Interviewer: The target is a Cd(II)/Pb(II)-responsive transcriptional regulator from Pseudomonadota, possibly just one domain of it: MRIGELAQSCCVDADTIRFYEKRGLLPPPQRQSNGYRSFDTQHVERLAFIRHCRALDMSLAEIQRLLDAGSHPDADCGDINALIDNHLDTLRQRIASMQALEQQLQALRSRCGEHRAVEACGILNELTAVAIGSVSDGAGVEIGPGADDGAGER

The starting design is an 87-residue minibinder: NYYKKAKALMIEFLERLAQQGGKKAKLARLMLEDLESETFTDDDIEDYIDFLFDDEDFADFLDLDKEDKKEYRKLVKKIKKLRKKRQ

This is the structural model for those sequences.
Amino acid sequence: MRIGELAQSCCVDADTIRFYEKRGLLPPPQRQSNGYRSFDTQHVERLAFIRHCRALDMSLAEIQRLLDAGSHPDADCGDINALIDNHLDTLRQRIASMQALEQQLQALRSRCGEHRAVEACGILNELTAVAIGSVSDGAGVEIGPGADDGAGER
Amino acid sequence: NYYKKAKALMIEFLERLAQQGGKKAKLARLMLEDLESETFTDDDIEDYIDFLFDDEDFADFLDLDKEDKKEYRKLVKKIKKLRKKRQ
């Protein structure tokens, strides 16, 4: 099949498929007598695999390492297990950071239950006091995984 | 030090392309996602440098116009200079 048919079948645009080919994530396609690229079911299966790994929030570098490990059927699965364990550990750290952030926001919200003048606002007073303390100490503030939407790249 | 500097130069160039729209901007954003990944190693950066040094393939792949080709060649020259300094 041609690249346009592959793109439509896999819901991956043709430029992204060409990038994956150049990146080494796809095997090179066969060339037809007219010079056109010809893709087969192995390319469909590979693109489906890549899409699934991306849905698990894996980077292209991690996907490449999985593909390299899988190309050695006699090799031990230890490298694959280690890669997945490392990815799980990263996810667990992000979950813990988000839970810590949730607790901090709950505590902050509880400081002011009524409408008051901004000068008397317990929330603003607490944020200001913590910011001043953090500048002098530099301690205790963990950076969470950021404000990503949890669906990977979008 | 070499990989960090080379990576920063590549990111600067690709960010400029990503602002221009079209095919080259889409592909530049894919490359930026790679380069900015926390799991991207120095070996991965070396693979990108090798791709970057294949002038005909890289420029054609991104469909670079005349102005972008000038910036691309400056990038290649800067990275070659950094590689020499490492020796």
């Amino acid at each position: 099949m041609r690249i346009g048919e592959l793109a439509q079948s896999c819901c991956v645009d043709a430029d992204t498929i060409r990038f994956y080919e150049k990146r080494g994530l796809l095997p090179p396609p066969q060339r037809q007598s007219n010079g056109y690229r010809s893709f087969d079911t192995q390319h469909v299966e590979r693109l489906a695999f890549i899409r699934h790994c991306r849905a698990l929030d894996m980077s292209l570098a991690e996907i490449q390492r999985l593909l390299d490990a899988g190309s050695h059927p006699d090799a031990d699965c230890g490298d694959i297990n280690a890669l997945i364990d490392n990815h799980l550990d990263t996810l667990r750290q992000r979950i813990a950071s988000m839970q810590a952030l949730e607790q901090q926001l709950q505590a902050l919200r509880s400081r002011c239950g009524e409408h008051r003048a901004v000068e008397a606002c317990g929330i603003l007073n607490e944020l200001t006091a913590v910011a001043i303390g953090s500048v002098s100490d530099g301690a205790g503030v963990e950076i969470g995984p950021g404000a990503d939407d949890g669906a990977g790249e979008r | 030090n070499y990989y960090k500097k080379a990576k920063a130069l590549m990111i600067e160039f690709l960010e400029r392309l990503a602002q221009q729209g079209g095919k080259k901007a889409k592909l530049a954003r894919l490359m930026l996602e790679d380069l900015e990944s926390e799991t991207f190693t120095d070996d991965d950066i070396e693979d990108y440098i090798d791709f970057l040094f294949d002038d005909e393939d890289f420029a054609d792949f991104l469909d670079l116009d005349k102005e972008d080709k000038k910036e691309y060649r400056k990038l290649v020259k800067k990275i070659k200079k950094l590689r020499k300094k490492r020796q």

What does the site look like?

Designer: It is mostly helical. The target offers hydrophobic surface at Phe19, Leu60 and Ala61, amid basic Arg18, Lys22, Arg23, Arg54 and Arg65 and acidic Asp13 and Asp15. All the structures and binding outcomes here are computed, not measured.

Interviewer: Each variant changes the working design, our best binder so far. Take Asp57→Tyr, in helix 4: stronger, weaker or no change?

Designer: Weaker, by prediction. The binder's Asp57 forms a salt bridge with target Lys22. Tyrosine lacks the negative charge for that, a plausible cause, though the variant has no reliable pose to check.

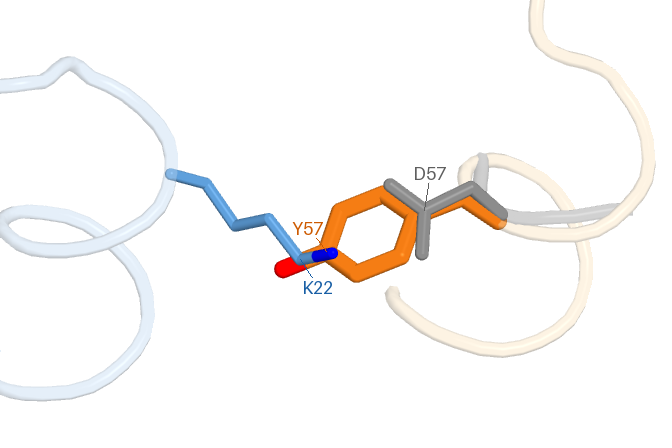
Asp57→Tyr overlaid on the earlier pose near target Lys22, with the old side chain gray, the new one orange and target residues blue. Only one of the repeated predictions is pictured each time, with dashes for its possible hydrogen bonds; the text follows the consensus of the predictions, so the two can differ.

Interviewer: Would you expect Lys23→Leu with Leu30→Ser, both in helix 2, to loosen the hold?

Designer: Yes, the predicted hold is far looser. The binder's Lys23 lies against target Asp15, and its Leu30 against target Thr16 and Phe19. The variant can't be placed with confidence. Lost charge or lost hydrophobic bulk could be responsible.

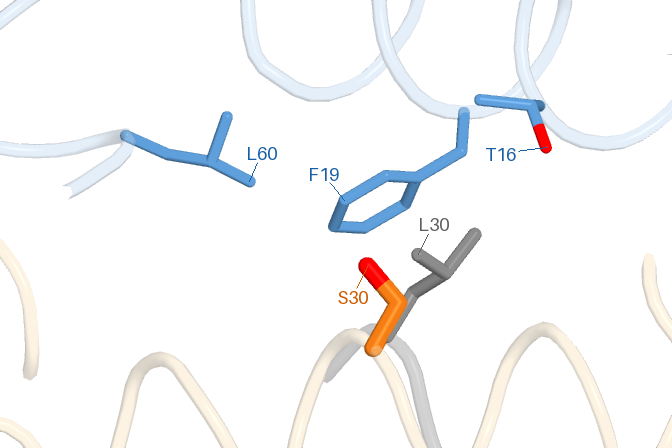
Leu30→Ser overlaid on the earlier pose, beside target Thr16, Phe19 and Leu60.

Interviewer: Do Met31→Leu, Glu33→His and Asp34→Glu, on the same helix, reduce affinity?

Designer: Yes, computed affinity falls sharply. The original residues respectively touch target Phe19, pair with target Arg54, and pair with target Arg23 while resting on Leu60. Shape, charge and reach all change together, and no dependable pose emerges, so I can't single out a cause.

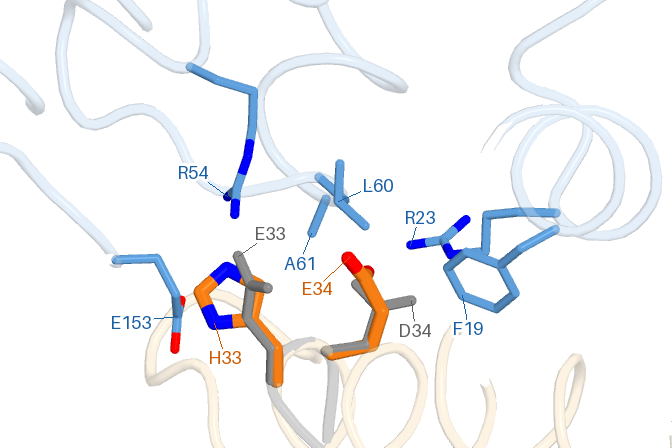
Asp34→Glu and Glu33→His overlaid on the earlier pose, near target Arg23, Arg54 and Leu60.

Interviewer: How would you sort Asp44→Glu, in helix 3?

Designer: As a stronger predicted binder, and it becomes the working design. Both acids form a salt bridge with target Arg65, but glutamate is one carbon longer. That reach may let the neighbors settle: binder Asp34 gains a hydrogen bond to the target's Leu60 backbone and contact with Ala61, while binder Thr39 gains a hydrogen bond to Arg65.

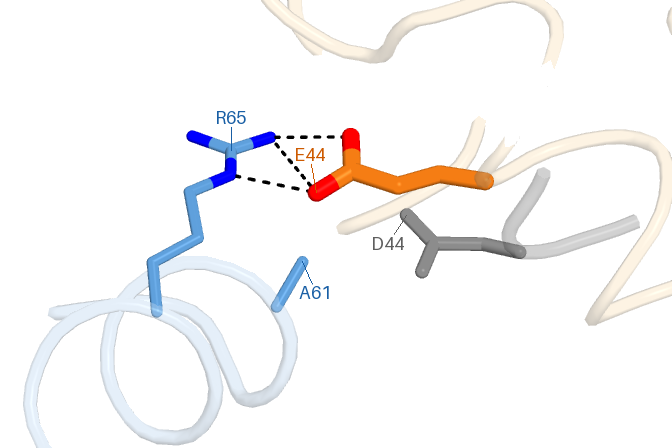
Asp44→Glu beside target Ala61 and Arg65.

Interviewer: Does Lys26→Arg in helix 2, together with Glu44→Gln, loosen the grip?

Designer: Yes, in the model. Arginine keeps lysine's salt bridge with target Asp13, but neutral glutamine gives up the one with Arg65 and only grazes target Arg23. Binder Asp34 also loses its hydrogen bonds to the target backbone. I suspect the missing charge, though this pair doesn't isolate it.

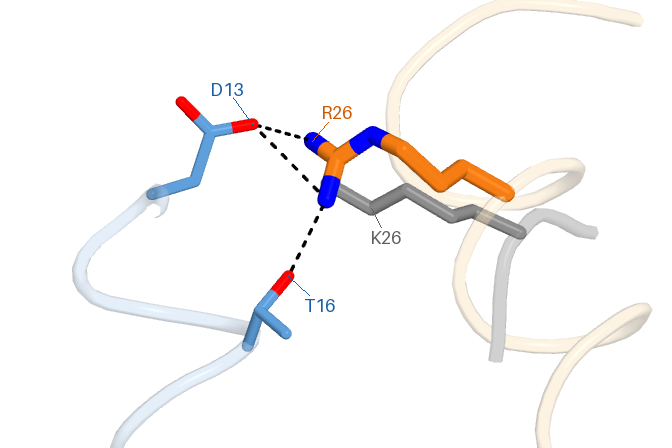
Lys26→Arg near target Asp13 and Thr16.

Interviewer: Is affinity reduced by Leu30→Tyr with Glu33→Trp?

Designer: Yes, predicted affinity drops steeply. The binder's Leu30 sits against target Phe19 and Leu60, and its Glu33 pairs with target Arg54. Large rings may crowd that area, and tryptophan can't replace the charge, but the pose is too uncertain to say.

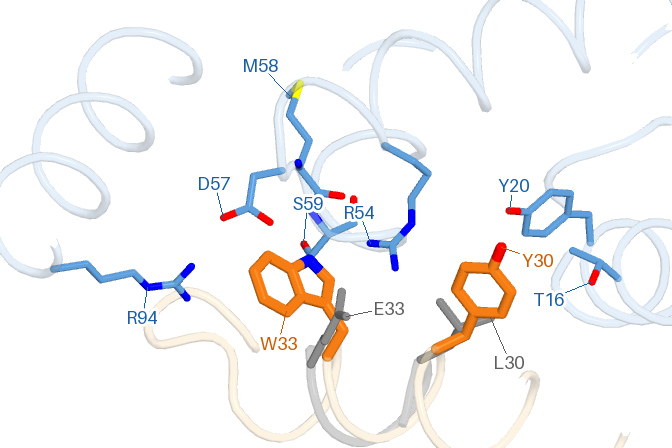
Leu30→Tyr and Glu33→Trp, with target residues including Thr16, Tyr20 and Arg54.

Interviewer: Arg29→Lys, also in helix 2: stronger, weaker or unchanged?

Designer: Essentially unchanged in the prediction. Neither side chain makes lasting contact with the target, and the charge is preserved. The working design keeps arginine.

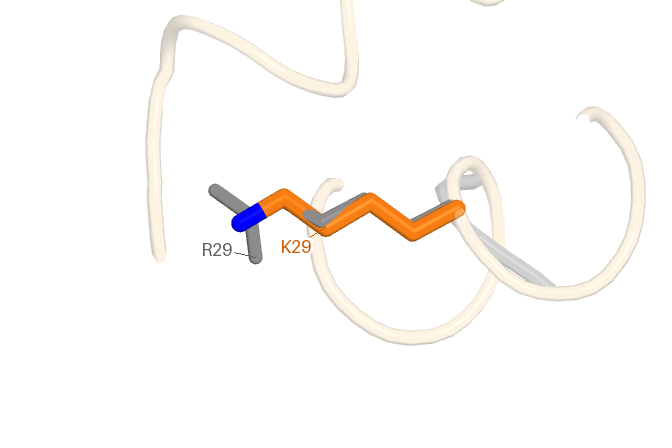
Arg29→Lys, with no target residue close enough to draw.

Interviewer: Would Glu33→Asp, plus Phe61→Met in helix 4, loosen the hold?

Designer: Yes, the modelled hold loosens. Aspartate still pairs with target Arg54, and methionine touches target Arg18, Lys22 and Phe19 as phenylalanine does. Elsewhere, binder Asp34 loses its hydrogen bond to the target's Leu60 backbone and its contact with Ala61. The shorter acid might tug helix 2 out of place, but that is a guess.

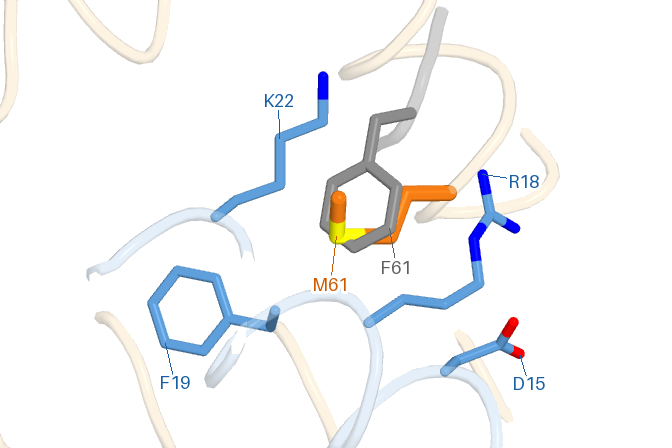
Phe61→Met among target Asp15, Arg18, Phe19 and Lys22.

Interviewer: Do Asp34→Glu, Phe51→Leu in helix 3, and Phe61→Asp lower affinity?

Designer: Yes, expected affinity is much lower, with no trustworthy pose. Both binder phenylalanines cover target Phe19 and Lys22, and aspartate is a poor partner for an aromatic face. Lengthening binder Asp34 could also upset its bonds to target Arg23 and the Leu60 and Ala61 backbone. Any of these may contribute.

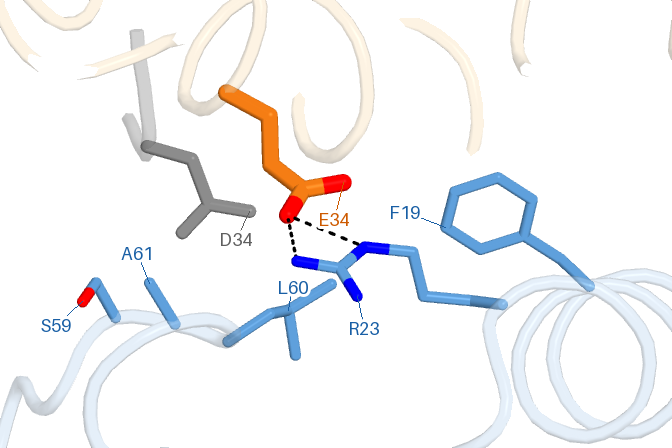
Asp34→Glu near target Arg23, Leu60 and Ala61.

Interviewer: Which bin suits Leu27→Met in helix 2 with Phe51→Met?

Designer: Stronger, as computed, so both enter the working design. Binder Met27 keeps leucine's contact with target Phe19 and also reaches Asp15. Binder Met51 stays on target Lys22 but leaves Phe19, which binder Phe58 now touches. Flexible methionines may allow a better fit around that ring, though neither earns the credit alone.

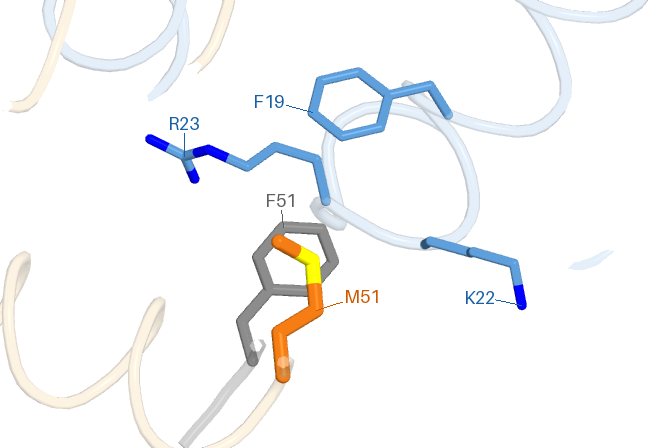
Phe51→Met beside target Phe19, Lys22 and Arg23.

Interviewer: Would Glu44→Gln by itself loosen the hold?

Designer: Yes, it is predicted to. Glutamine hydrogen-bonds to the target's Ala61 backbone, but the salt bridge with Arg65 disappears. Since the side chains are nearly the same size, this points to the value of the negative charge.

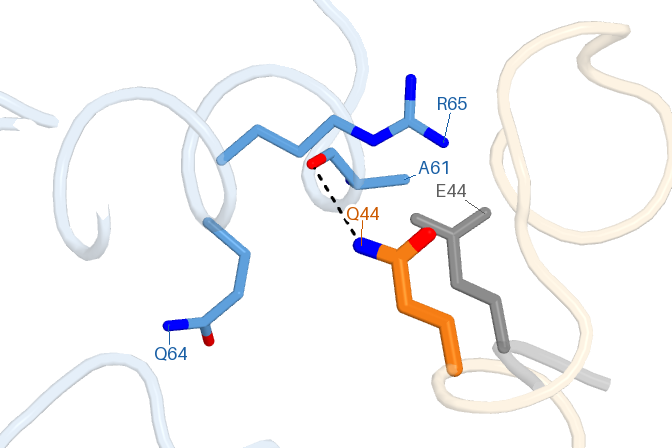
Glu44→Gln near target Ala61, Gln64 and Arg65.

Interviewer: Does affinity decline with Lys23→Arg and Lys26→Phe?

Designer: Yes, computed affinity declines. The binder's new arginine preserves a salt bridge with target Asp15. Phenylalanine merely rests on target Thr16, where Lys26 offers a hydrogen bond to it and a salt bridge with Asp13. Losing those polar contacts is a plausible, unproven explanation.

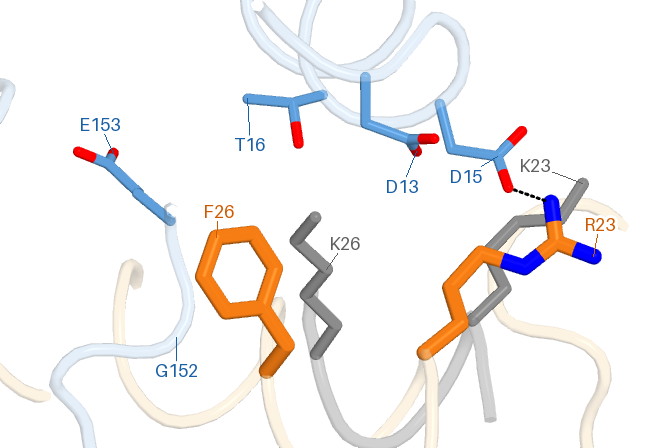
Lys23→Arg and Lys26→Phe near target Asp13, Asp15 and Thr16.

Interviewer: Sort Phe40→Leu, in the loop before helix 3, combined with Phe61→Met.

Designer: A stronger predicted binder, and both changes carry forward. The pose shifts. Binder residue 40 leaves target Ala61 and just brushes Arg23, while Met61 keeps target Arg18 and Phe19 but leaves Lys22. Binder Glu44 adds a salt bridge with target Arg23, and binder Tyr48 reaches Phe19, perhaps outweighing lost hydrogen bonds to target Thr16 and Leu60. Met61 also appears in an earlier, weaker variant, so its effect may depend on its company.

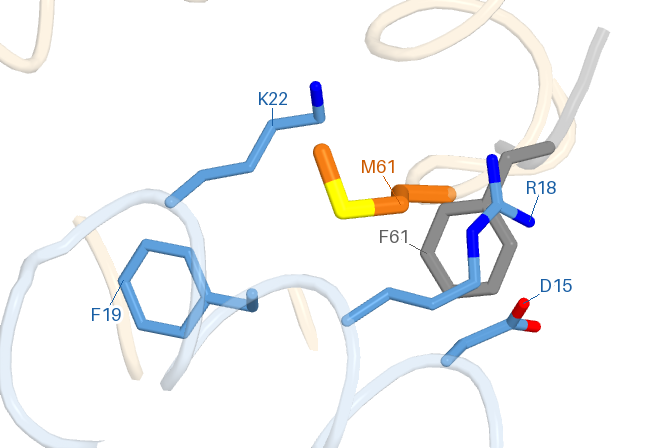
Phe61→Met near target Arg18, Phe19 and Lys22, with the old binder overlaid on the new pose.

Interviewer: Would Thr39→Leu in that loop, with Leu40→Phe and Glu44→Asn, loosen things?

Designer: No, the modelled hold is about the same, and the working design stays. Binder residue 39 trades a backbone hydrogen bond with target Arg65 for contact with Ala61 and Glu62, and Phe40 lightly touches target Arg23 and Ala61. Asn44 still lies against target Arg23 but loses the salt bridges to it and Arg65. The new packing may offset that loss.

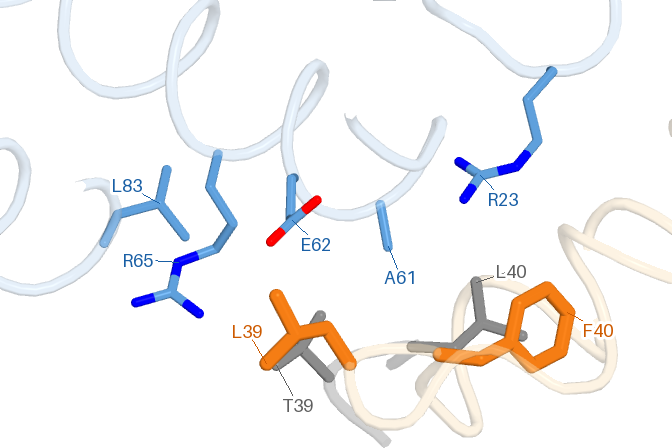
Thr39→Leu and Leu40→Phe near target Arg23, Ala61, Glu62 and Arg65.

Interviewer: Do Thr39→Asp, Asp54→His in the loop before helix 4, and Asp57→Glu reduce affinity?

Designer: No, predicted affinity holds steady, and none is kept. Binder Glu57 retains salt bridges with target Arg18 and Lys22 and adds Arg37. However, binder His54 loses aspartate's pairing with Lys22, and binder Asp39, still bonded through its backbone to target Arg65, brings like charge near target Glu62. Gains and losses may cancel.

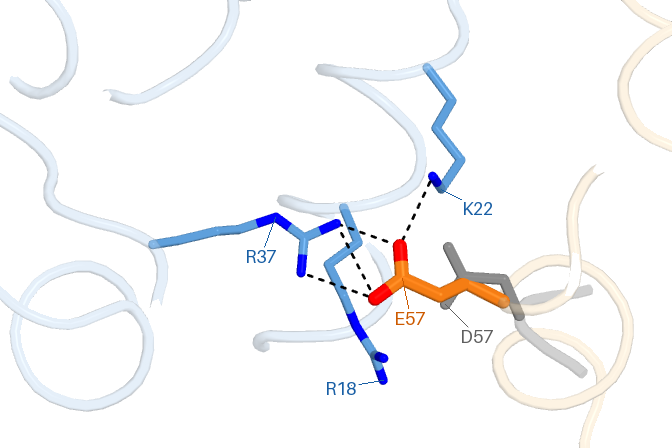
Asp57→Glu with target Arg18, Lys22 and Arg37.

Interviewer: Where do you place Glu36→Arg in helix 2, Asp47→Arg in helix 3 and Glu71→Ala in helix 5?

Designer: Among the stronger predicted binders, and all join the working design. Binder Asp47 scarcely reaches target Lys22 and Arg23, whereas the longer arginine hydrogen-bonds to the Lys22 backbone and lies along Arg23 and Gly24. Binder Lys26 loses its salt bridge with target Asp13. Positions 36 and 71 have no stable contact before or after, so Arg47 is the likeliest contributor, although the shift in overall charge could matter too.

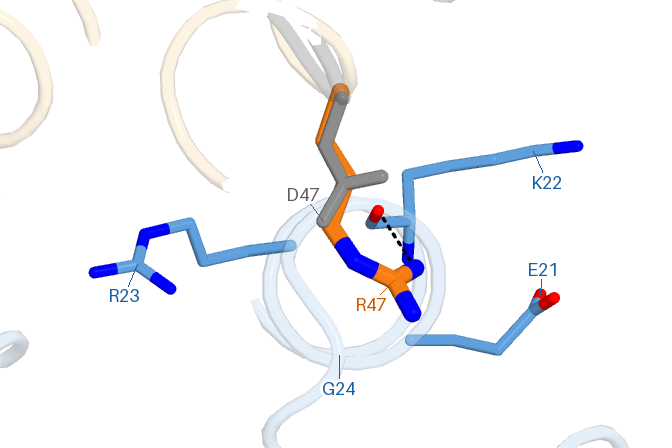
Asp47→Arg beside target Glu21, Lys22, Arg23 and Gly24.

Interviewer: Would Leu9→Ala in helix 1, Gly21→Ser in the following loop, and Lys26→Arg loosen the hold?

Designer: No, the computed hold is much the same, so they aren't adopted. None of these positions touches the target consistently, before or after. Binder Met27 gains contact with target Thr16, and binder Asp57 with target Arg18, without evident benefit.

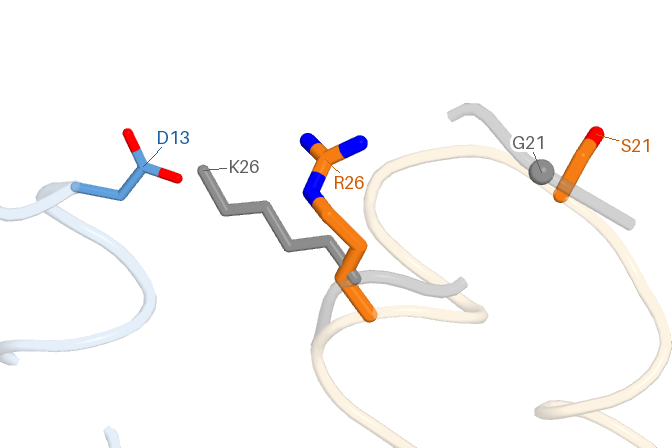
Lys26→Arg and Gly21→Ser, with target Asp13.

Interviewer: Which design is best overall?

Designer: The one carrying Leu27→Met, Glu36→Arg, Phe40→Leu, Asp44→Glu, Asp47→Arg, Phe51→Met, Phe61→Met and Glu71→Ala. It is predicted to bind far better than the start, with a confidently modelled interface: NYYKKAKALMIEFLERLAQQGGKKAKMARLMLEDLRSETLTDDEIERYIDMLFDDEDFADMLDLDKEDKKAYRKLVKKIKKLRKKRQ

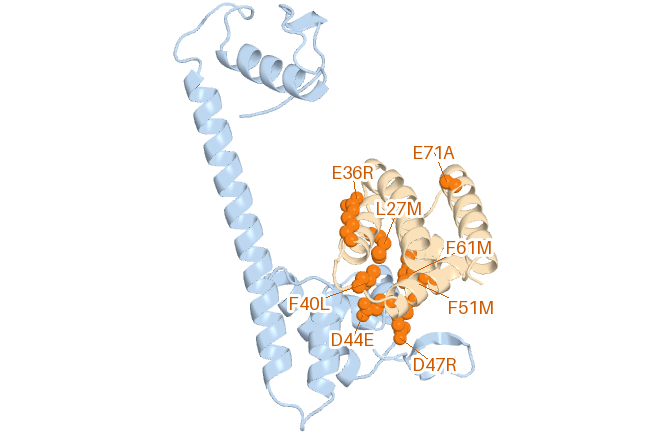
The final complex, with the target pale blue, the binder pale orange and side chains that differ from the start as orange spheres.

Interviewer: So what does this target want from a binder?

Designer: The predictions favor hydrophobic cover for target Phe19, supplied in the final model by binder Met27, Leu30, Met31, Tyr48, Met51 and Met61. Around it they favor complementary charges: binder Glu33 for target Arg54, Asp34 for Arg23, Glu44 for Arg23 and Arg65, Asp57 for Lys22, Asp60 for Arg18, and Lys23 for Asp15. A long side chain able to bond to the target backbone, such as arginine, appears to suit binder position 47.

They disfavor tyrosine at binder position 57 and glutamine at 44. Combinations that alter Leu30, lengthen Asp34 or put an acid at 61 fare worst, and those replacing Glu33 all lose ground, although individual blame is uncertain. Added contacts alone don't guarantee stronger predicted binding, so keep the hydrophobic center and its surrounding salt bridges while adjusting side-chain reach and shape.